Interviewer: The binder covers a patch of helices and a connecting loop on a bacterial HTH arsR-type domain-containing protein.

The target sequence is: MHAAQSRTDEQLRALADPTRRAIVAMVAQGEHPAGRIAESFAMTRPAVSRHLRVLRLAGLIAMREDGTQKLYTADLDTLRALSTWFAGFWDTGLPRLKDLAETEAKST

The binder is a nanobody, numbered sequentially along its chain, and it starts as: EVQLVESGGGLVQAGGSLGLSCSASGLTFRVLYTGWYRQAPGKQREFVARIFSGGSTDYADTVKGRFTISRDNAKNTVYLQMNSLKPEDTAVYYCSSLTGSASTYWGQGTLVTVSS

Predicted starting complex, target first:
């Protein structure tokens, strides 16, 4: 699926902001309403809502409604995909581990 | 250098009480929350309680009504009062803080053993 590559730019732009990185870290530990996020950062509700919108549009957080309250959580599958993308820069281990395992098996 | 140091762990009999504390030093960024987590032998670490900088709190369902998290900002210390302890509360208890730099810090852990 090519969506992961096209979303990587959006995700990196969204995470270039220190406040948004800390928001993602906070909501990775469970669901939180926007009010709690605003109070924790000592920010206004509109300022937090703007950050939450950017993160949601990048797919890094999800929102669900619970009555009149909007609850935010990290999209852990998206964060794992981004982590895997980073690992690809230096990770030659799978081909090399496969080669070593096949070499070892043949010499037995 | 940010350090979190837990204290107050020990052996306590079922039905008893124990208070844990988590002292923080070296903090240079706003603390967004401080929480307690626990890990029993052979089990995954699980959330216990956390207190947010705005004063609101969260508790795991398994500890609601028995545990109380609180904070003394003058001492940079977060407390976990544990009442009505059960053998299944036996675990290493860790404190953890998330700061505005998006960094998570962990203490070394303190062992709580609840005997039946």
């Amino acid at each position: 699926m090519h969506a992961a590559q096209s979303r990587t730019d959006e995700q990196l732009r969204a995470l270039a902001d220190p406040t948004r990185r800390a928001i993602v870290a906070m909501v990775a530990q469970g669901e939180h309403p926007a009010g709690r996020i605003a109070e924790s950062f000592a920010m206004t509700r509109p300022a937090v809502s703007r950050h939450l919108r950017v993160l949601r549009l990048a797919g890094l957080i999800a929102m669900r409604e619970d009555g009149t309250q909007k609850l935010y959580t990290a999209d852990l599958d998206t964060l794992r995909a981004l982590s895997t993308w980073f690992a690809g820069f230096w990770d030659t281990g799978l081909p090399r581990l496969k080669d070593l395992a096949e070499t070892e098996a043949k010499s037995t | 250098e940010v350090q979190l140091v837990e204290s107050g762990g020990g052996l306590v009999q079922a039905g008893g009480s124990l208070g844990l504390s988590c002292s923080a030093s070296g903090l240079t960024f706003r603390v967004l929350y401080t929480g307690w987590y626990r890990q029993a032998p052979g089990k995954q670490r699980e959330f216990v309680a956390r207190i947010f900088s705005g004063g609101s709190t969260d508790y795991a369902d398994t500890v609601k009504g028995r545990f109380t998290i609180s904070r003394d900002n003058a001492k940079n210390t977060v407390y976990l009062q544990m009442n009505s302890l059960k053998p299944e509360d036996t675990a290493v208890y860790y404190c953890s803080s998330l700061t505005g730099s998006a960094s998570t810090y962990w203490g070394q852990g303190t062992l709580v053993t609840v005997s039946s």

What meets that patch?

Designer: The nanobody's L32, Y33, F52 and L98 cover a surface including target A25, M26, Q29, H32 and F41, while its D58 forms a salt bridge with target R36. Every structure and binding outcome here comes from computation, not experiment.

Interviewer: Is the F52→D/D58→Y variant a stronger binder?

Designer: No, it is predicted to be far weaker, with no reliable placement on the target. The swaps replace a ring lying against target M26, H32 and R36 with a carboxylate, and remove the acid paired with R36. Either loss could matter.

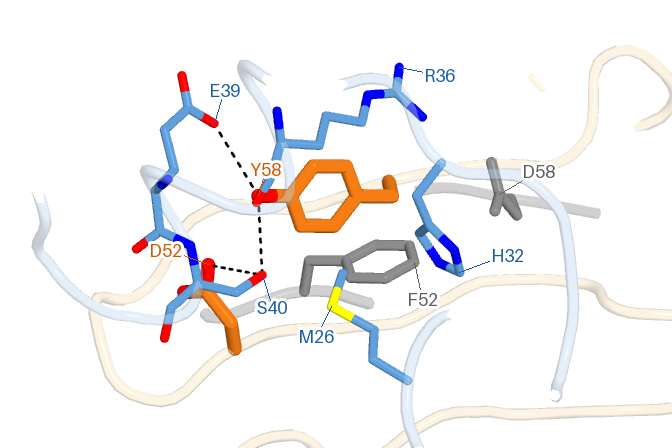
F52→D/D58→Y is shown with target M26, H32 and R36, with old side chains gray, new ones orange and target residues blue. These views use one predicted model apiece and draw its polar contacts as dashes; only those that persist from model to model count as bonds in the text.

Interviewer: With L32→F/F52→P/T57→S, would the nanobody hold on more firmly?

Designer: No, much less firmly in the prediction, which finds no convincing pose. Originally, binder L32 rests against target S40 and F41, and T57 only grazes target R36. Proline at 52 removes the aromatic ring and constrains the CDR2 backbone, a plausible cause that this combination cannot isolate.

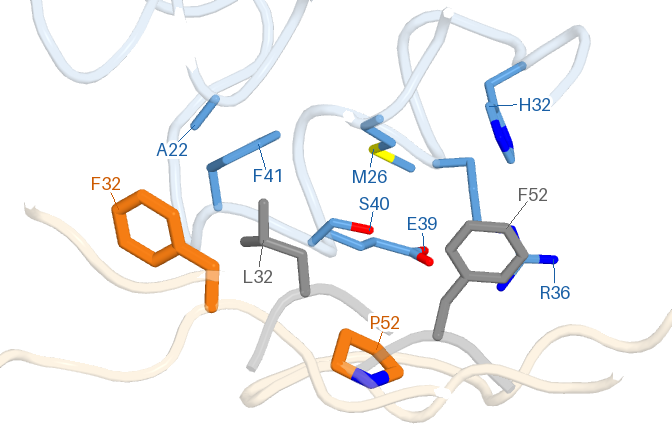
L32→F and F52→P appear with target M26, H32, R36, S40 and F41.

Interviewer: Would Y33→Q/D58→Y be a stronger or weaker candidate?

Designer: Far weaker, the modelling suggests, and its position on the target is uncertain. Glutamine replaces the ring covering target M26 and Q29, and tyrosine cannot balance the charge of target R36. D58→Y now features in two poor variants, though never alone. The starting design remains the current lead.

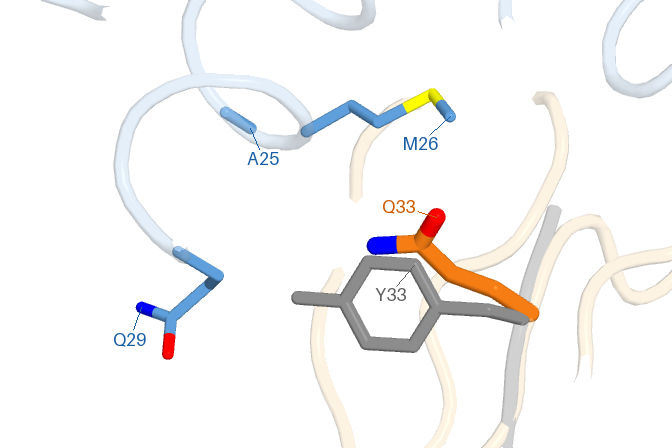
Y33→Q is laid onto the earlier design's pose beside target A25, M26 and Q29.

Interviewer: Does G100→T represent an improvement?

Designer: Yes, a predicted improvement, and it becomes the current lead. This CDR3 glycine only brushes target P18 and A22, whereas threonine reaches target F41. Adding a small side chain probably helps bury that hydrophobic ring.

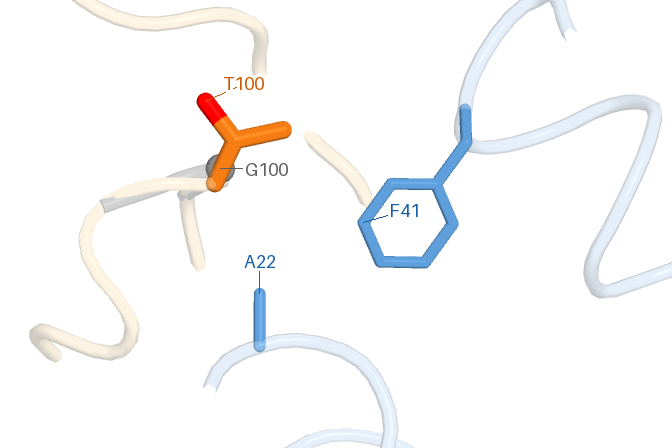
G100→T is shown with target A22 and F41.

Interviewer: Does F52→Y raise, lower or preserve binding?

Designer: It lowers predicted binding. Tyrosine keeps the contacts with target M26, H32 and R36 and adds a hydrogen bond to H32, while the nearby binder backbone gains bonds to target E39. But binder Y33 loses target Q29, S56 loses its bond to target R36, and T100 leaves target F41. Those losses may outweigh the gains.

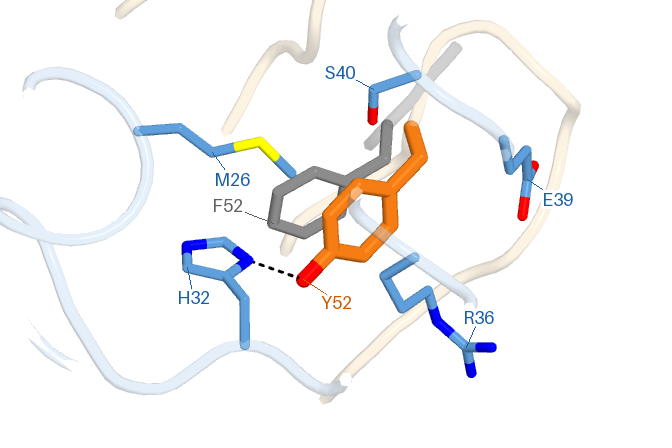
F52→Y appears among target M26, H32, R36 and E39.

Interviewer: What consequence does Y33→F/T104→A have?

Designer: Computed binding becomes stronger, and both swaps carry forward. Binder Y33 contacts target Q29 in the previous lead; phenylalanine touches target M26 as well, and the binder's framework Y37 gains a hydrogen bond to Q29. Dropping the hydroxyl may let the ring settle against the nonpolar methionine. Position 104 has no persistent contact either way, though an indirect contribution remains possible.

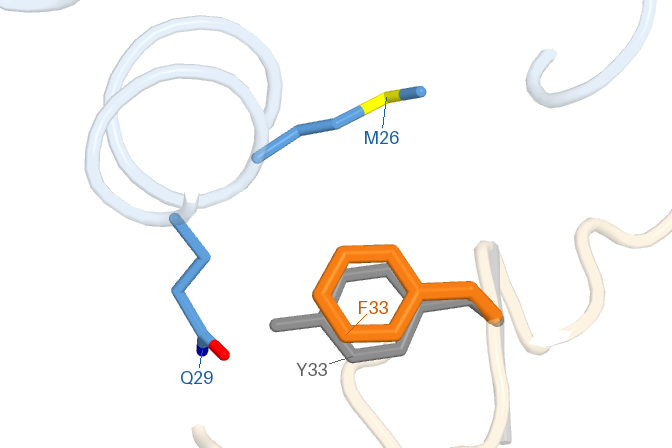
Y33→F is shown beside target M26 and Q29.

Interviewer: Is F52→Y/S53→G/L98→V a stronger binder?

Designer: Yes, it is predicted to be stronger, and all three swaps enter the current lead. Y52 again bonds to target H32. V98 retains leucine's contacts with target A25 and M26 and adds Q29. Binder L32 gains target M26, F33 gains target H32, and Y37 bonds to the backbone of target Q29. In exchange, position 53 loses its bond to the backbone of target S40, and binder R30 sheds some contacts.

Since F52→Y alone scores worse in an earlier lead, its value appears to depend on its surroundings. Smaller residues at 53 and 98 may help accommodate it, but no single swap can take the credit.

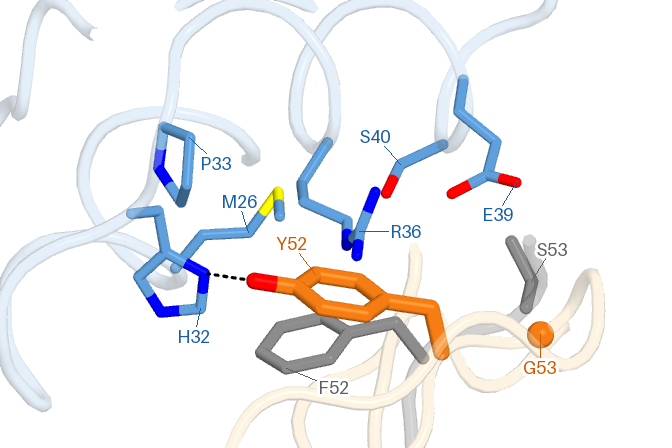
F52→Y and S53→G appear with target M26, H32, R36 and S40.

Interviewer: Would L32→Y/F33→L/S96→H give a firmer hold?

Designer: No, a much looser one is expected. Y32 trades target M26 for A22 and gains a backbone bond to target S40. L33 keeps M26 but loses target Q29 and H32. H96 touches Q29 without serine's hydrogen bond, and binder Y37 loses its bond to that side chain too. New bonds from CDR2 apparently cannot compensate.

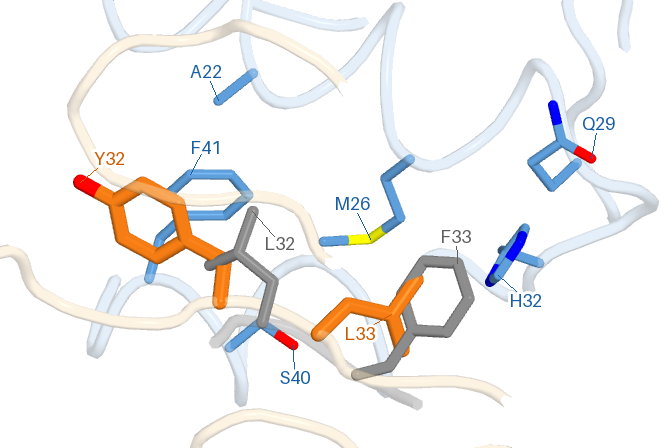
L32→Y and F33→L are shown with target A22, M26, Q29, H32 and F41.

Interviewer: Is L32→V/S56→Q/V98→Y a stronger or weaker candidate?

Designer: Much weaker, by prediction, with no trustworthy pose to inspect. Valine shortens a side chain spanning target M26, S40 and F41, glutamine lengthens one bonded to target E39, and tyrosine adds bulk beside target A25 and Q29. Poor fit is plausible at any of them.

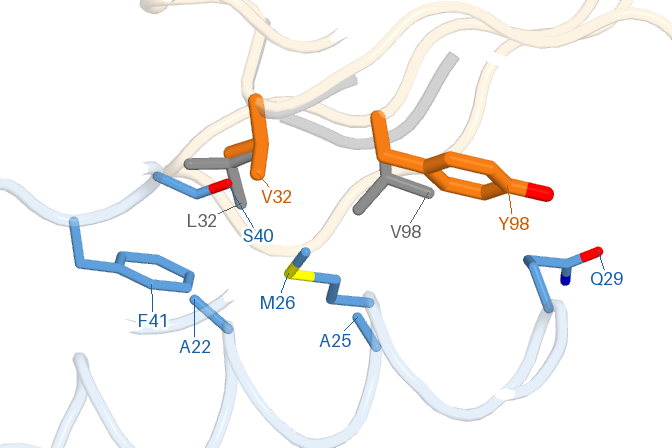
V98→Y and L32→V appear with target A25, M26, Q29, S40 and F41.

Interviewer: Does T99→V/S101→T improve binding?

Designer: No, modelled binding is neither better nor worse, so the current lead stays. Neither CDR3 position steadily touches the target before or after, which probably explains the tolerance.

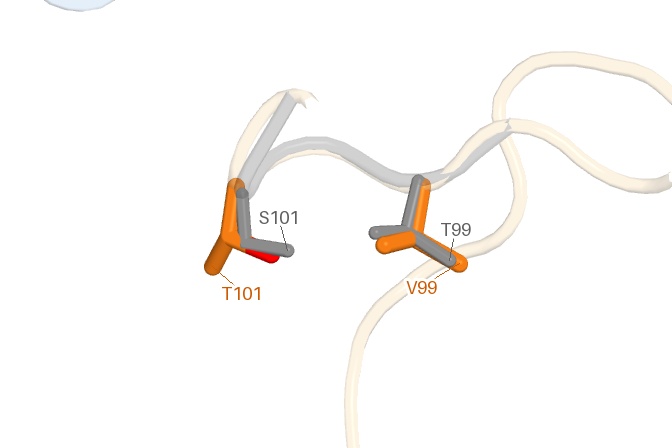
T99→V/S101→T is shown with no target residue close enough to draw.

Interviewer: Does S56→P/S96→T raise, lower or preserve binding?

Designer: It lowers it in the prediction. Proline still lies against target R36 but lacks the hydroxyl that bonds to target E39. T96 keeps a hydroxyl yet loses target Q29, perhaps because its extra methyl changes the fit. Binder Y37's bond to the Q29 side chain and V98's contact with Q29 also disappear.

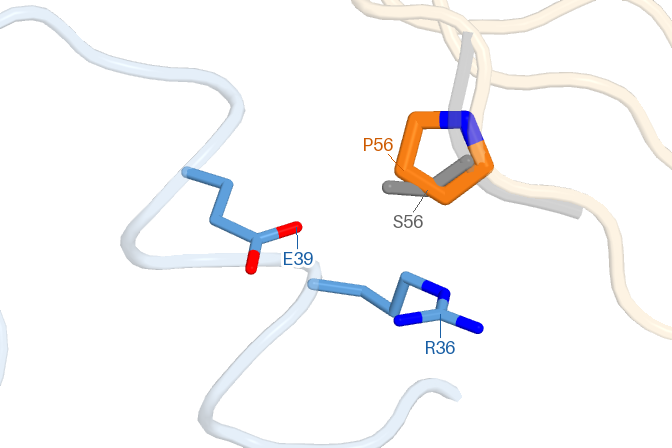
S56→P appears beside target R36 and E39.

Interviewer: What does V98→F do to binding?

Designer: Predicted binding becomes far weaker. Phenylalanine touches target A25, M26 and Q29, just as valine does, but binder Y37 and S96 lose their bonds to the Q29 side chain, and binder L32 leaves M26. The larger ring probably pushes its neighbours out of position, so a swap can keep its own contacts while costing others.

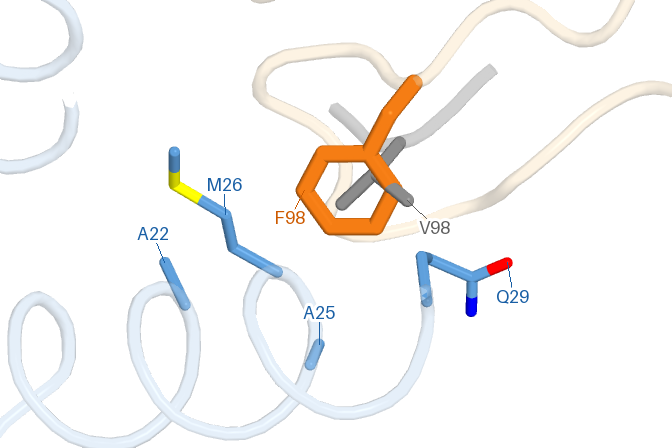
V98→F is shown with target A22, A25, M26 and Q29.

Interviewer: Is F29→S/S101→T a stronger binder?

Designer: No, it is expected to bind about as well, and is not kept. Binder positions 29 and 101 make no lasting target contact in either form, so even removing an aromatic ring seems to cost the interface little.

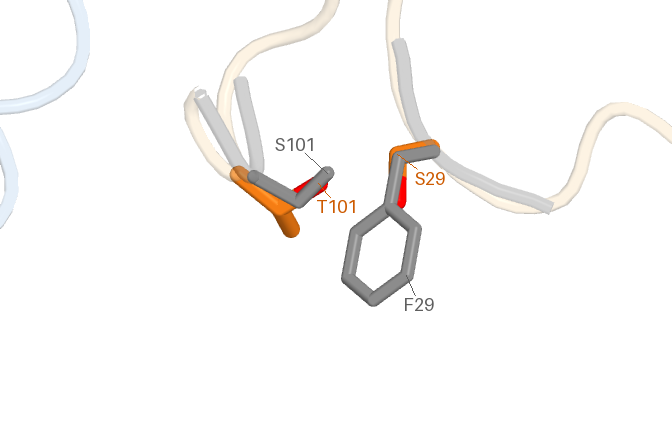
The binder's F29→S/S101→T swaps appear with no target residue within drawing range.

Interviewer: With R30→K/F33→W, would it hold more firmly?

Designer: No, far less firmly, as modelled. Lysine preserves arginine's bond to the backbone of target S40. Tryptophan keeps target M26, Q29 and H32 and adds a bond to the M26 backbone. Yet the same contacts vanish as with V98→F: binder L32 with M26, and binder Y37 and S96 with the Q29 side chain. That suggests crowding by the bigger ring, although lysine's part is not separated.

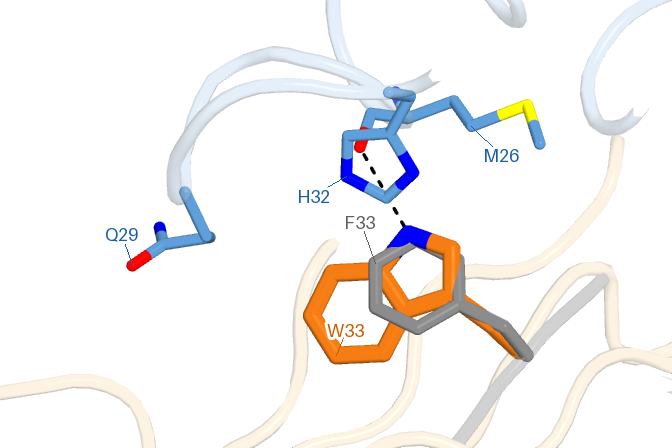
F33→W is shown with target M26, Q29 and H32.

Interviewer: Would F29→S/T99→V be a stronger or weaker candidate?

Designer: Neither; it looks equivalent in the prediction, and the current lead stands. One position becomes more polar and the other less, but neither engages the target consistently, before or after.

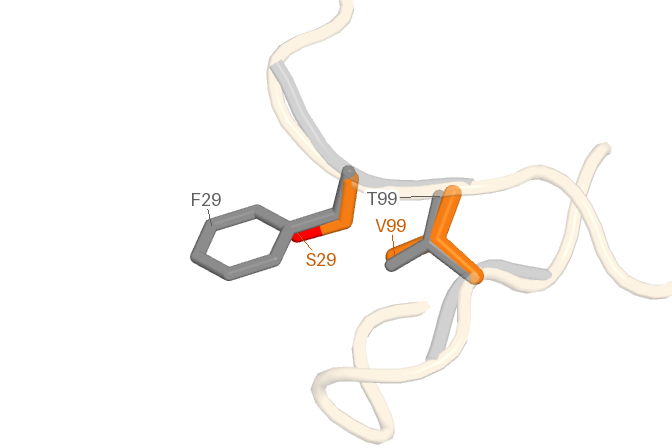
The binder's T99→V and F29→S are shown with no target residue near enough to include.

Interviewer: Does T57→P/V98→A/T100→A represent an improvement?

Designer: No, a large predicted regression, with no dependable pose. Binder T57 bonds to target R36 through its backbone, which proline may distort. Alanine at 98 may be too small to cover target A25, M26 and Q29. T100 only skims target A22 in the current lead, making it a less obvious suspect.

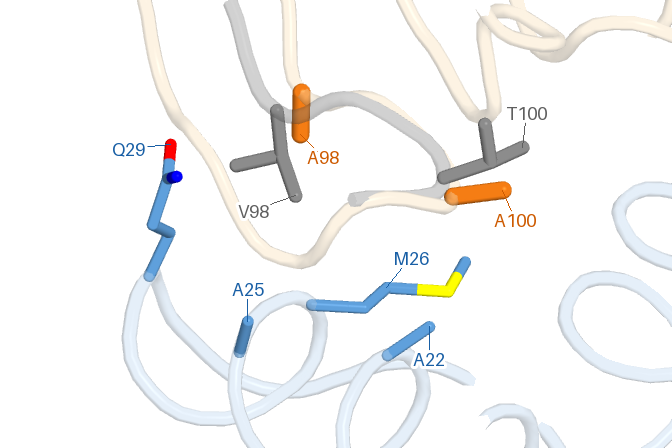
V98→A and T100→A appear with target A22, A25, M26 and Q29.

Interviewer: Which design comes out best overall?

Designer: The one carrying Y33→F/F52→Y/S53→G/L98→V/G100→T/T104→A. It has a confidently modelled interface and is predicted to bind far better than the start.

Its sequence is: EVQLVESGGGLVQAGGSLGLSCSASGLTFRVLFTGWYRQAPGKQREFVARIYGGGSTDYADTVKGRFTISRDNAKNTVYLQMNSLKPEDTAVYYCSSVTTSASAYWGQGTLVTVSS

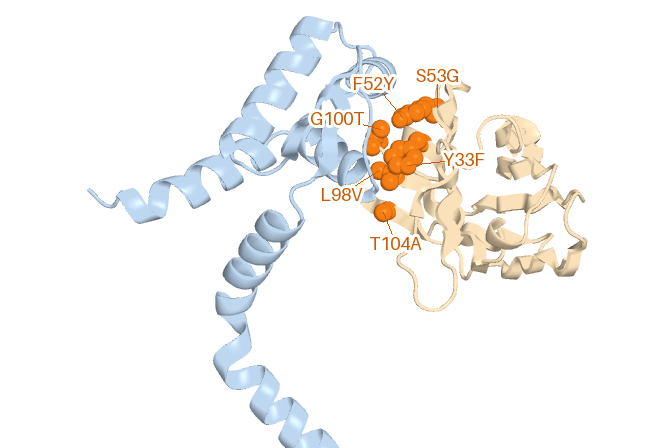
The whole final complex shows the target in pale blue and the binder in pale orange, with side chains that differ from the start as orange spheres.

Interviewer: What does this target want from a binder?

Designer: The predictions favor closely fitted hydrophobic side chains around target M26: leucine at binder position 32, phenylalanine at 33, valine at 98 and an aromatic ring at 52, where tyrosine is favored only alongside other swaps. Around them, they favor polar partners: binder Y37 and S96 for target Q29, S56 for target E39, and the acidic D58 for target R36. Much of that evidence comes from combined swaps.

Binder positions 29, 99 and 101 tolerate the changes tried. The predictions argue against variants that remove the ring at 52 or put proline in CDR2, and against extra bulk at 98 and probably 33, which coincides with losing the hydrogen bonds to the side chain of target Q29.